Biochemist: The target is an oxidase from Actinomycetes.

Target sequence: MVGTLPGTAYATTDEFRGLMSGFPTGVAVVTAIDHRGAPWGLTCSSLSSVTLDPPTLLVCLREDSGTLAALAAGGRFGVNLLHTDGLAAAGVFATPGDDRFARVCWEPAGGAGMPWLVDDALAFAGCAVAGTIPVGDHTIVLGEVTDVRLASGDPLLYGRRRFAVWPHAGEARR

Starting minibinder: SNYPLFRKKSIDQLKELIKKFKQIIADRKKYLDNNPKSGAAQEVGDYYESFKVILTEAQEVLEIKKRQ

The two are predicted to dock like this:
């Protein structure tokens, strides 16, 4: 378990948020299926490639999320990399709620049948949980990528605490 | 900013998106009001300001298109 060291002075929350706002990311929706077969999803911008062999990524999820609970129990999850037209889906899955999968088009994908957001994702990865690392109020989830689906669209961006379109897309570059 | 995305949309598509963004904001406000001290409230709050800006941007583009 990772924790604070005694006597250590840390940057403030505001300083840390300011730092991280300058590091733009894509936007994902992490999905899972619980033991009853119900779908779960959570908007996530804390995703990283880890290694190629085996192909491994990580995502960081809040400790108390239903999506984390579902993926931990089932050992599987999906990663939906959103395109710019997936902006509303990013909003839907950023807030807990019961009817979120009724508000998007989705279908089971990969060998394990994790939810793929067919209208909002430029790419999908089906993942097997390879490990978890609790860190305060979040958990780092390591996923080995077993299935990939590539579609089209410009990536949805998040940075400076705002969603944005990729700068070379369309009108911004003319 | 999201202006390039919204400029590509028809008036009807923008009206539909604005409806979705208003619902997203309302859902977040309800959640934040009901869960002011949970850790999830902090992360939900961060996205809240983003969607308020998104809504404003979409509304601005809609008004411009109505005048064309």
């Amino acid at each position: 378990m990772v924790g604070t060291l005694p006597g250590t002075a840390y940057a403030t929350t505001d300083e840390f948020r300011g730092l991280m706002s300058g590091f733009p990311t894509g936007v994902a929706v992490v999905t899972a299926i619980d033991h009853r077969g119900a779908p779960w999803g959570l908007t996530c911008s804390s995703l990283s490639s880890v290694t190629l062999d085996p192909p491994t990524l990580l995502v960081c999820l809040r400790e108390d999320s239903g999506t984390l609970a579902a993926l931990a129990a089932g050992g599987r999850f999906g990663v939906n990399l959103l395109h710019t037209d997936g902006l509303a889906a990013a909003g839907v899955f950023a807030t807990p709620g019961d009817d979120r999968f009724a508000r998007v088009c989705w279908e089971p994908a990969g060998g394990a049948g994790m939810p793929w957001l067919v209208d909002d994702a430029l790419a999908f990865a089906g993942c097997a949980v390879a490990g978890t690392i609790p860190v305060g109020d979040h958990t780092i989830v390591l996923g080995e990528v077993t299935d990939v689906r590539l579609a089209s669209g410009d990536p949805l961006l998040y940075g400076r605490r705002r969603f944005a379109v990729w700068p070379h897309a369309g009108e911004a570059r003319r | 900013s999201n202006y390039p995305l919204f400029r590509k949309k028809s008036i009807d598509q923008l009206k539909e998106l604005i409806k979705k963004f208003k619902q997203i904001i309302a859902d977040r406000k309800k959640y934040l009001d009901n869960n002011p001290k949970s850790g999830a409230a902090q992360e939900v709050g961060d996205y809240y300001e983003s969607f308020k800006v998104i809504l404003t941007e979409a509304q601005e583009v809609l008004e411009i298109k109505k005048r064309q």

Structural biologist: Every gain, loss and tie described here is a computational estimate, and the structures too are computed rather than measured.

Biochemist: The first round puts glutamate in place of Asp46, on the binder's second helix. What happens?

Structural biologist: Asp46 forms a salt bridge with target Arg17. The variant performs about like the starting design, which remains the running best. Glutamate keeps the charge and the bridge, while binder Arg28 gains a hydrogen bond to target Thr95.

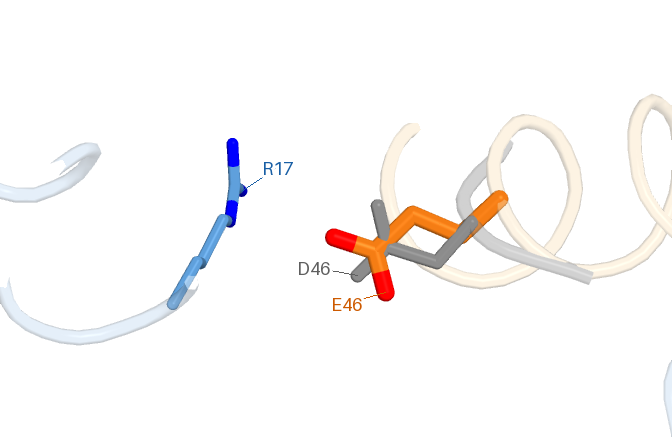
Glutamate in place of Asp46 beside target Arg17, with the old side chain gray, the new one orange and target residues blue. Each close-up shows one of several predicted models, with close polar atoms joined by dashes; the text goes by what most predictions agree on, which may be fewer bonds.

Biochemist: What about lysine in place of Ala40, on the same helix?

Structural biologist: Ala40 rests against target Arg62. This substitution underperforms in silico and is dropped. Lysine still touches Arg62, but binder Glu43 stops doing so. A long, positive side chain may be unwelcome beside a positive arginine.

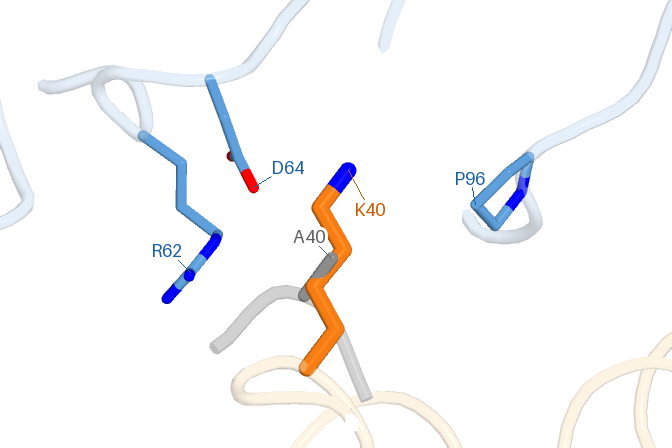
Lysine in place of Ala40, with target Arg62, Asp64 and Pro96.

Biochemist: And tryptophan in place of Ser50, further along?

Structural biologist: Ser50 lies against target Phe163. The variant underperforms the running best by a wide margin in silico. Tryptophan contacts target Arg162 and Phe163, but binder Val53 loses Arg162, binder Ile54 loses Phe163, and binder Asn2 loses its hydrogen bond to the Phe163 backbone. The bulky ring probably crowds its neighbours off the target.

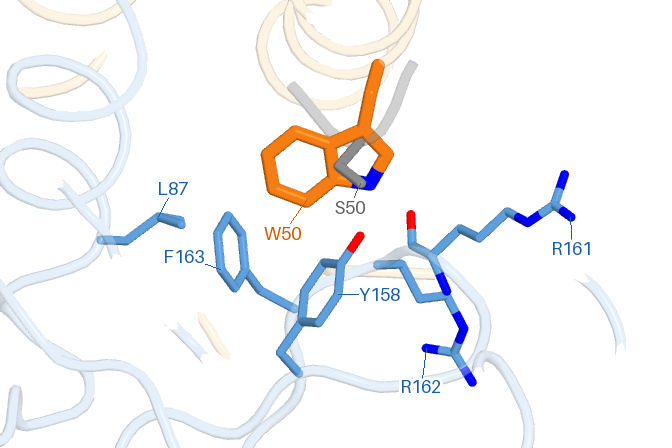
Tryptophan in place of Ser50, with target Tyr158, Arg162 and Phe163.

Biochemist: How does tyrosine in place of Gly39 fare?

Structural biologist: This loop glycine hydrogen-bonds through its backbone to target Arg62. The prediction hardly moves. Tyrosine lies against target Arg62, Asp137 and His138, while binder Glu43 loses its packing with Arg62, so gains and losses may cancel.

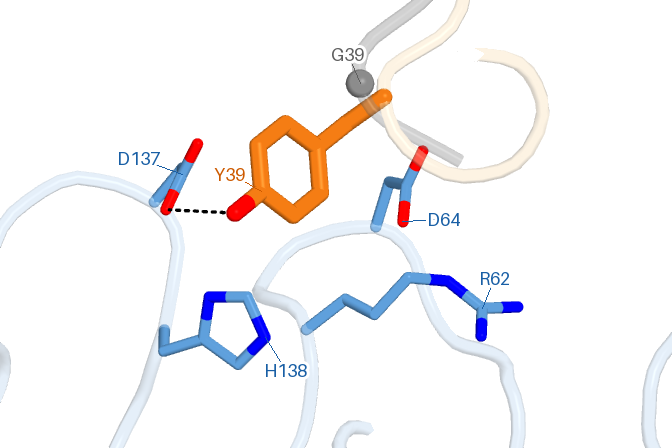
Tyrosine in place of Gly39, with target Arg62, Asp137 and His138.

Biochemist: Next is methionine in place of Tyr47, in the second helix.

Structural biologist: Tyr47 touches target Thr43, Ala94, Tyr158 and Phe163. The two designs come out about level, so tyrosine stays. Methionine retains only Ala94 and Phe163, which suggests that covering this hydrophobic patch is enough.

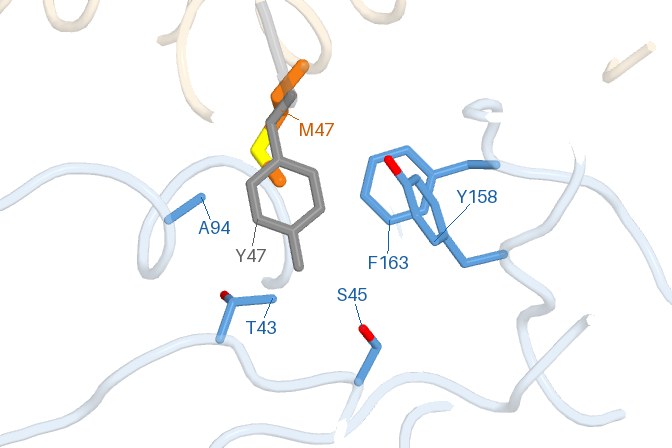
Methionine in place of Tyr47, with target Thr43, Ala94, Tyr158 and Phe163.

Biochemist: What does asparagine in place of Arg7 do?

Structural biologist: Arg7, in the binder's opening loop, has no lasting contact with the target. The variant outperforms in silico and becomes the running best. Asparagine has no stable partner either, but binder Leu5 now meets target Leu87 and Val165. Binder Arg28 gains a hydrogen bond to the backbone of target Ala94, and binder Asn2 loses its bond to target Phe163. The benefit may be indirect, through a loop that settles differently.

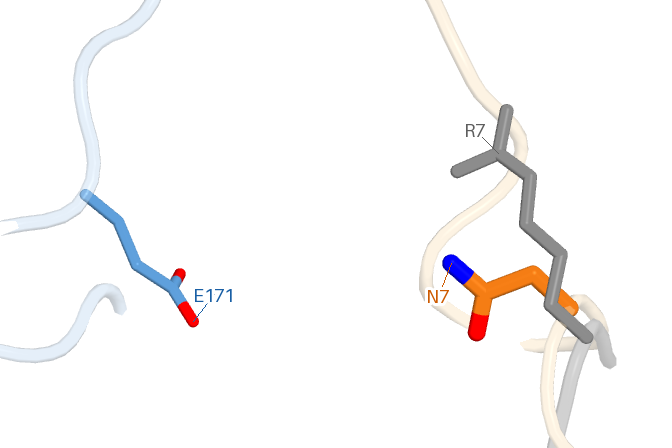
Asparagine in place of Arg7, with target Glu171.

Biochemist: With Asn7 carried forward, what about methionine in place of Asn2?

Structural biologist: In the running best, this loop residue has no consistent hold on the target. The result is essentially unchanged. Methionine finds no partner either, so its hydrophobic side chain seems to go unused.

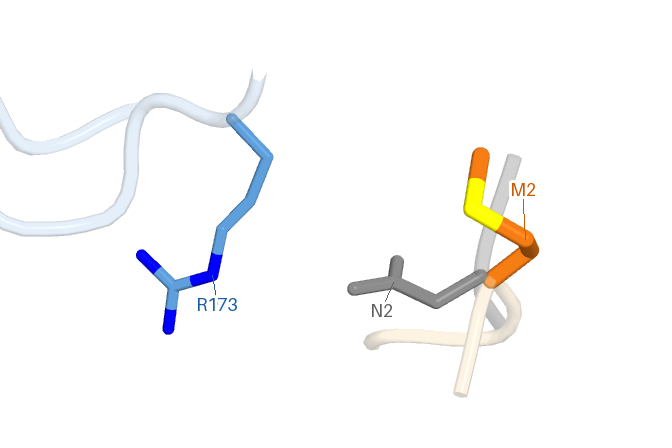
Methionine in place of Asn2, with target Arg173.

Biochemist: And alanine in place of Arg28, on the first helix?

Structural biologist: Arg28 hydrogen-bonds to the backbone of target Ala94, and both touches and hydrogen-bonds to target Thr95. Alanine outperforms it in silico and joins Asn7 in the running best. It only grazes Thr95, but the second helix's contacts shift. Binder Val44 trades target Phe16 and Met20 for Thr95. Target Arg17 loses a backbone hydrogen bond from binder Glu43, while gaining contact with binder Gln42 and a salt bridge with binder Asp46. Removing the long arginine plausibly lets that helix seat better.

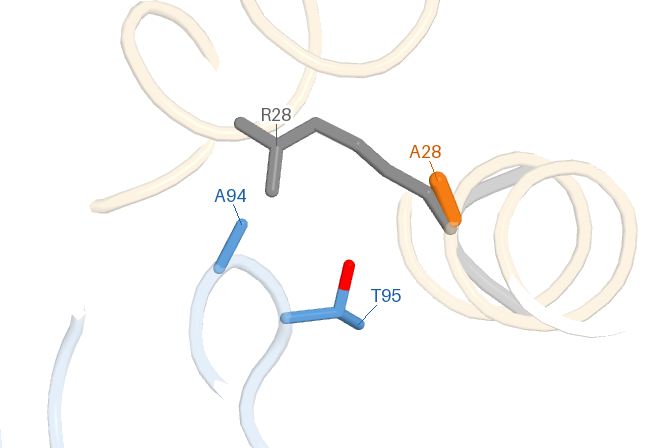
Alanine in place of Arg28, with target Ala94 and Thr95.

Biochemist: On that same first helix, how about aspartate in place of Gln23?

Structural biologist: Gln23 just brushes target Arg103. This round is roughly a tie. Aspartate also makes only glancing contact, apparently too poorly placed to turn its negative charge into a salt bridge.

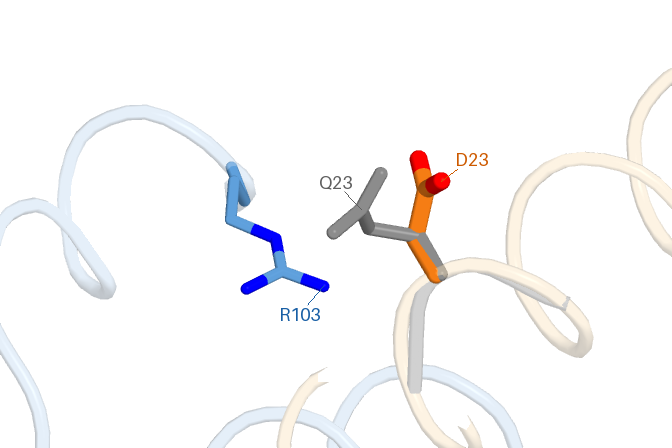
Aspartate in place of Gln23, with target Arg103.

Biochemist: What comes of histidine in place of Phe51?

Structural biologist: From the second helix, Phe51 presses against target Leu87, Gly91 and Phe163. In silico, histidine underperforms, so phenylalanine stays. The new ring keeps Gly91 and Phe163 but swaps packing with Leu87 for a hydrogen bond to its backbone. Binder Ser50 also bonds to target Tyr158. These bonds probably cannot repay the cost of placing a polar ring in a hydrophobic patch.

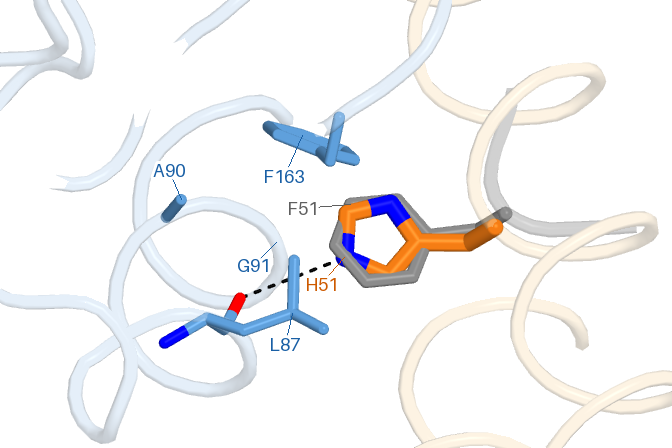
Histidine in place of Phe51, with target Leu87, Gly91 and Phe163.

Biochemist: Back in the opening loop, what about isoleucine in place of Leu5?

Structural biologist: Leu5 contacts target Leu87, Phe163 and Val165. The variant roughly matches the running best. Isoleucine touches target Thr84 and Val165, and binder Asn2 regains its bond to the backbone of target Phe163. The loop seems to have comparable ways of fitting.

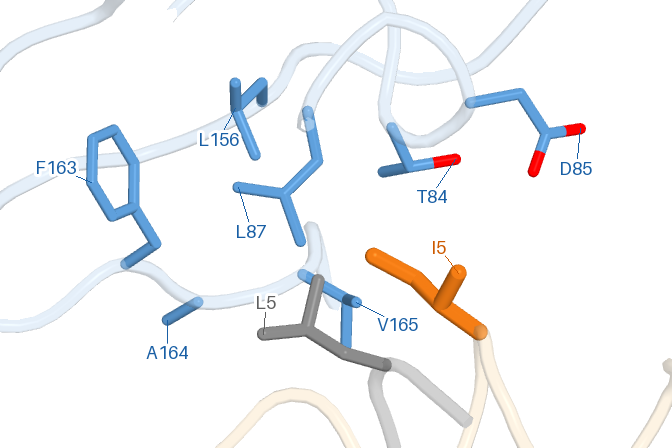
Isoleucine in place of Leu5, with target Thr84, Leu87, Phe163 and Val165.

Biochemist: And asparagine in place of Lys8, nearby?

Structural biologist: Lys8 makes no persistent target contact. Performance stays about the same. Asparagine makes none either, consistent with a position outside the interface.

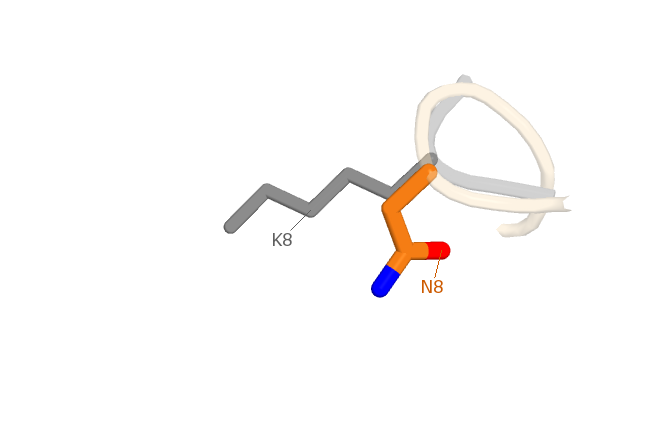
Asparagine in place of Lys8, with no target residue near enough to draw.

Biochemist: What happens with glutamine in place of Asp46?

Structural biologist: Asp46 pairs with target Arg17 in the running best. The substitution is about neutral. Glutamine gives up the salt bridge and instead touches and hydrogen-bonds to target Tyr158. Binder Gln42 bonds to Arg17 and binder Ser50 to Tyr158, while binder Val53 loses target Arg162. This polar network appears adaptable.

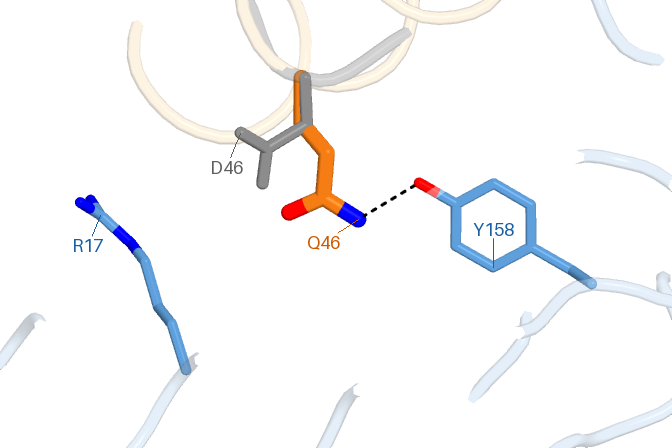
Glutamine in place of Asp46, with target Arg17 and Tyr158.

Biochemist: How about leucine in place of Glu43, one helical turn earlier?

Structural biologist: Glu43 lies along target Arg62 and forms a salt bridge with it. Neither design clearly leads. Leucine only skims target Thr43 and Ala94, while binder Ala40 reaches target Pro96 and binder Tyr47 reaches target Ala90. That packing may offset the lost bridge.

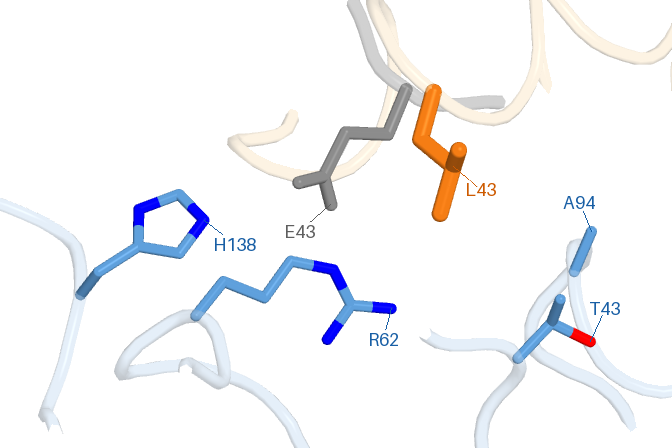
Leucine in place of Glu43, with target Thr43, Arg62 and Ala94.

Biochemist: What does glutamate in place of Asp46 do in the present running best?

Structural biologist: Aspartate's partner is still target Arg17. Again there is little difference. Glutamate preserves the bridge and adds a hydrogen bond to target Tyr158, which seems to be worth little.

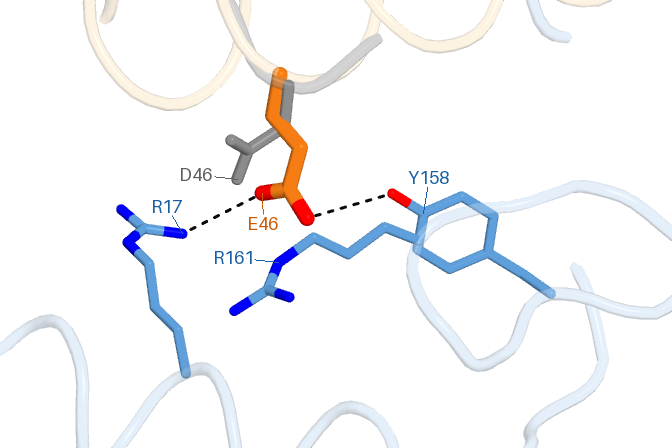
Glutamate in place of Asp46, with target Arg17, Tyr158 and Arg161.

Biochemist: And alanine in place of Asp46?

Structural biologist: That removes the carboxylate facing target Arg17. The variant comes out on a par with the running best. Alanine has no sustained target contact, so the substitutions here together suggest that the salt bridge is dispensable.

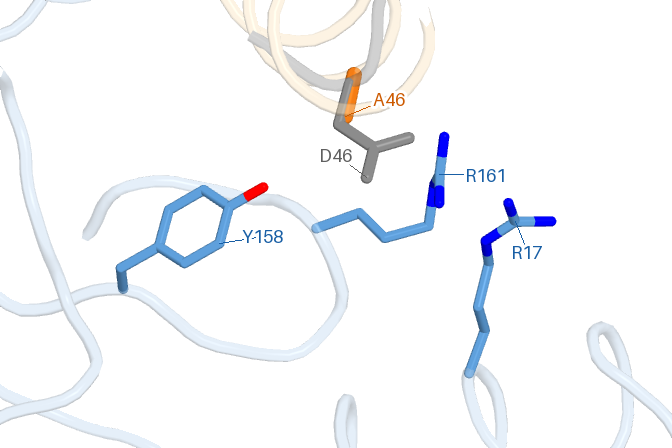
Alanine in place of Asp46, with target Arg17, Tyr158 and Arg161.

Biochemist: What about leucine in place of Val53, on the second helix?

Structural biologist: Val53 leans on target Arg162. The outcome is much the same, and valine stays. Leucine makes the same contact, its extra carbon apparently adding nothing useful.

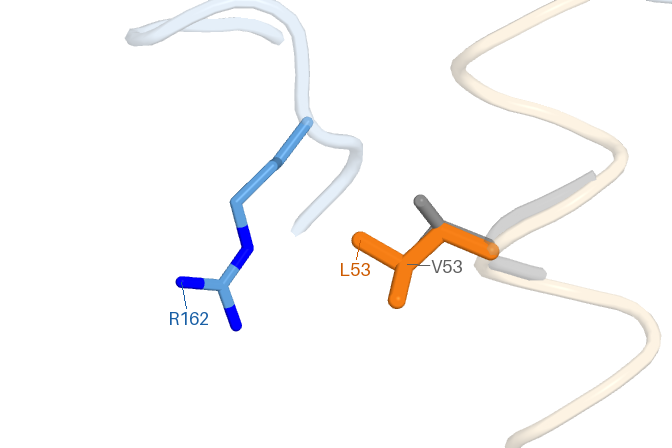
Leucine in place of Val53, with target Arg162.

Biochemist: Which design is best overall?

Structural biologist: The one with asparagine in place of Arg7 and alanine in place of Arg28. It far outperforms the starting design in silico, and its interface is predicted with confidence.

Its sequence: SNYPLFNKKSIDQLKELIKKFKQIIADAKKYLDNNPKSGAAQEVGDYYESFKVILTEAQEVLEIKKRQ

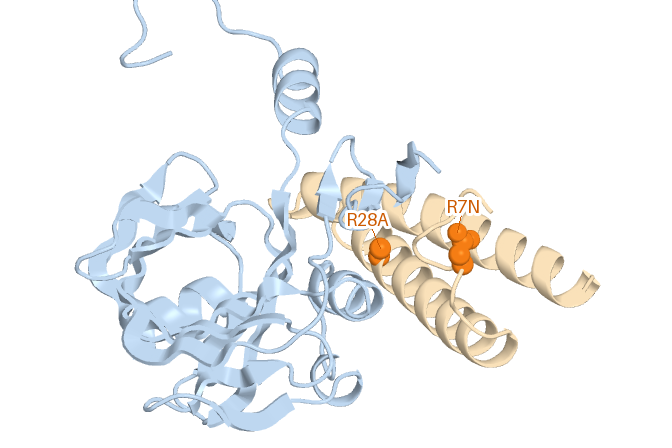
The whole final complex, with the target pale blue, the binder pale orange and the side chains that differ from the start as orange spheres.

Biochemist: So what does this target want from a binder?

Structural biologist: The predictions favor hydrophobic coverage of target Phe163 and the stretch from Leu87 to Ala94. Binder Tyr47, Phe51 and Ile54 supply it from the second helix, Phe21 and Ile24 from the first, and Leu5 from the loop. Position 51 prefers phenylalanine to a polar ring, while 47 tolerates methionine, 5 isoleucine and 53 leucine. The roles of binder Phe21, Ile24 and Ile54 rest on modelled contacts alone, as do binder Tyr31 against target Thr95 and Pro96, and the salt bridges from binder Lys9 and Asp27 to target Asp85 and Arg103, respectively.

Around that core, the predictions favor compact binder side chains: alanine at 28 and 40, serine at 50, and asparagine at 7. The salt bridges from binder positions 43 and 46 can each go with little predicted cost. What the models disfavor is arginine at 7 or 28, lysine at 40 beside target Arg62, histidine at 51 and, above all, the bulk of tryptophan at 50.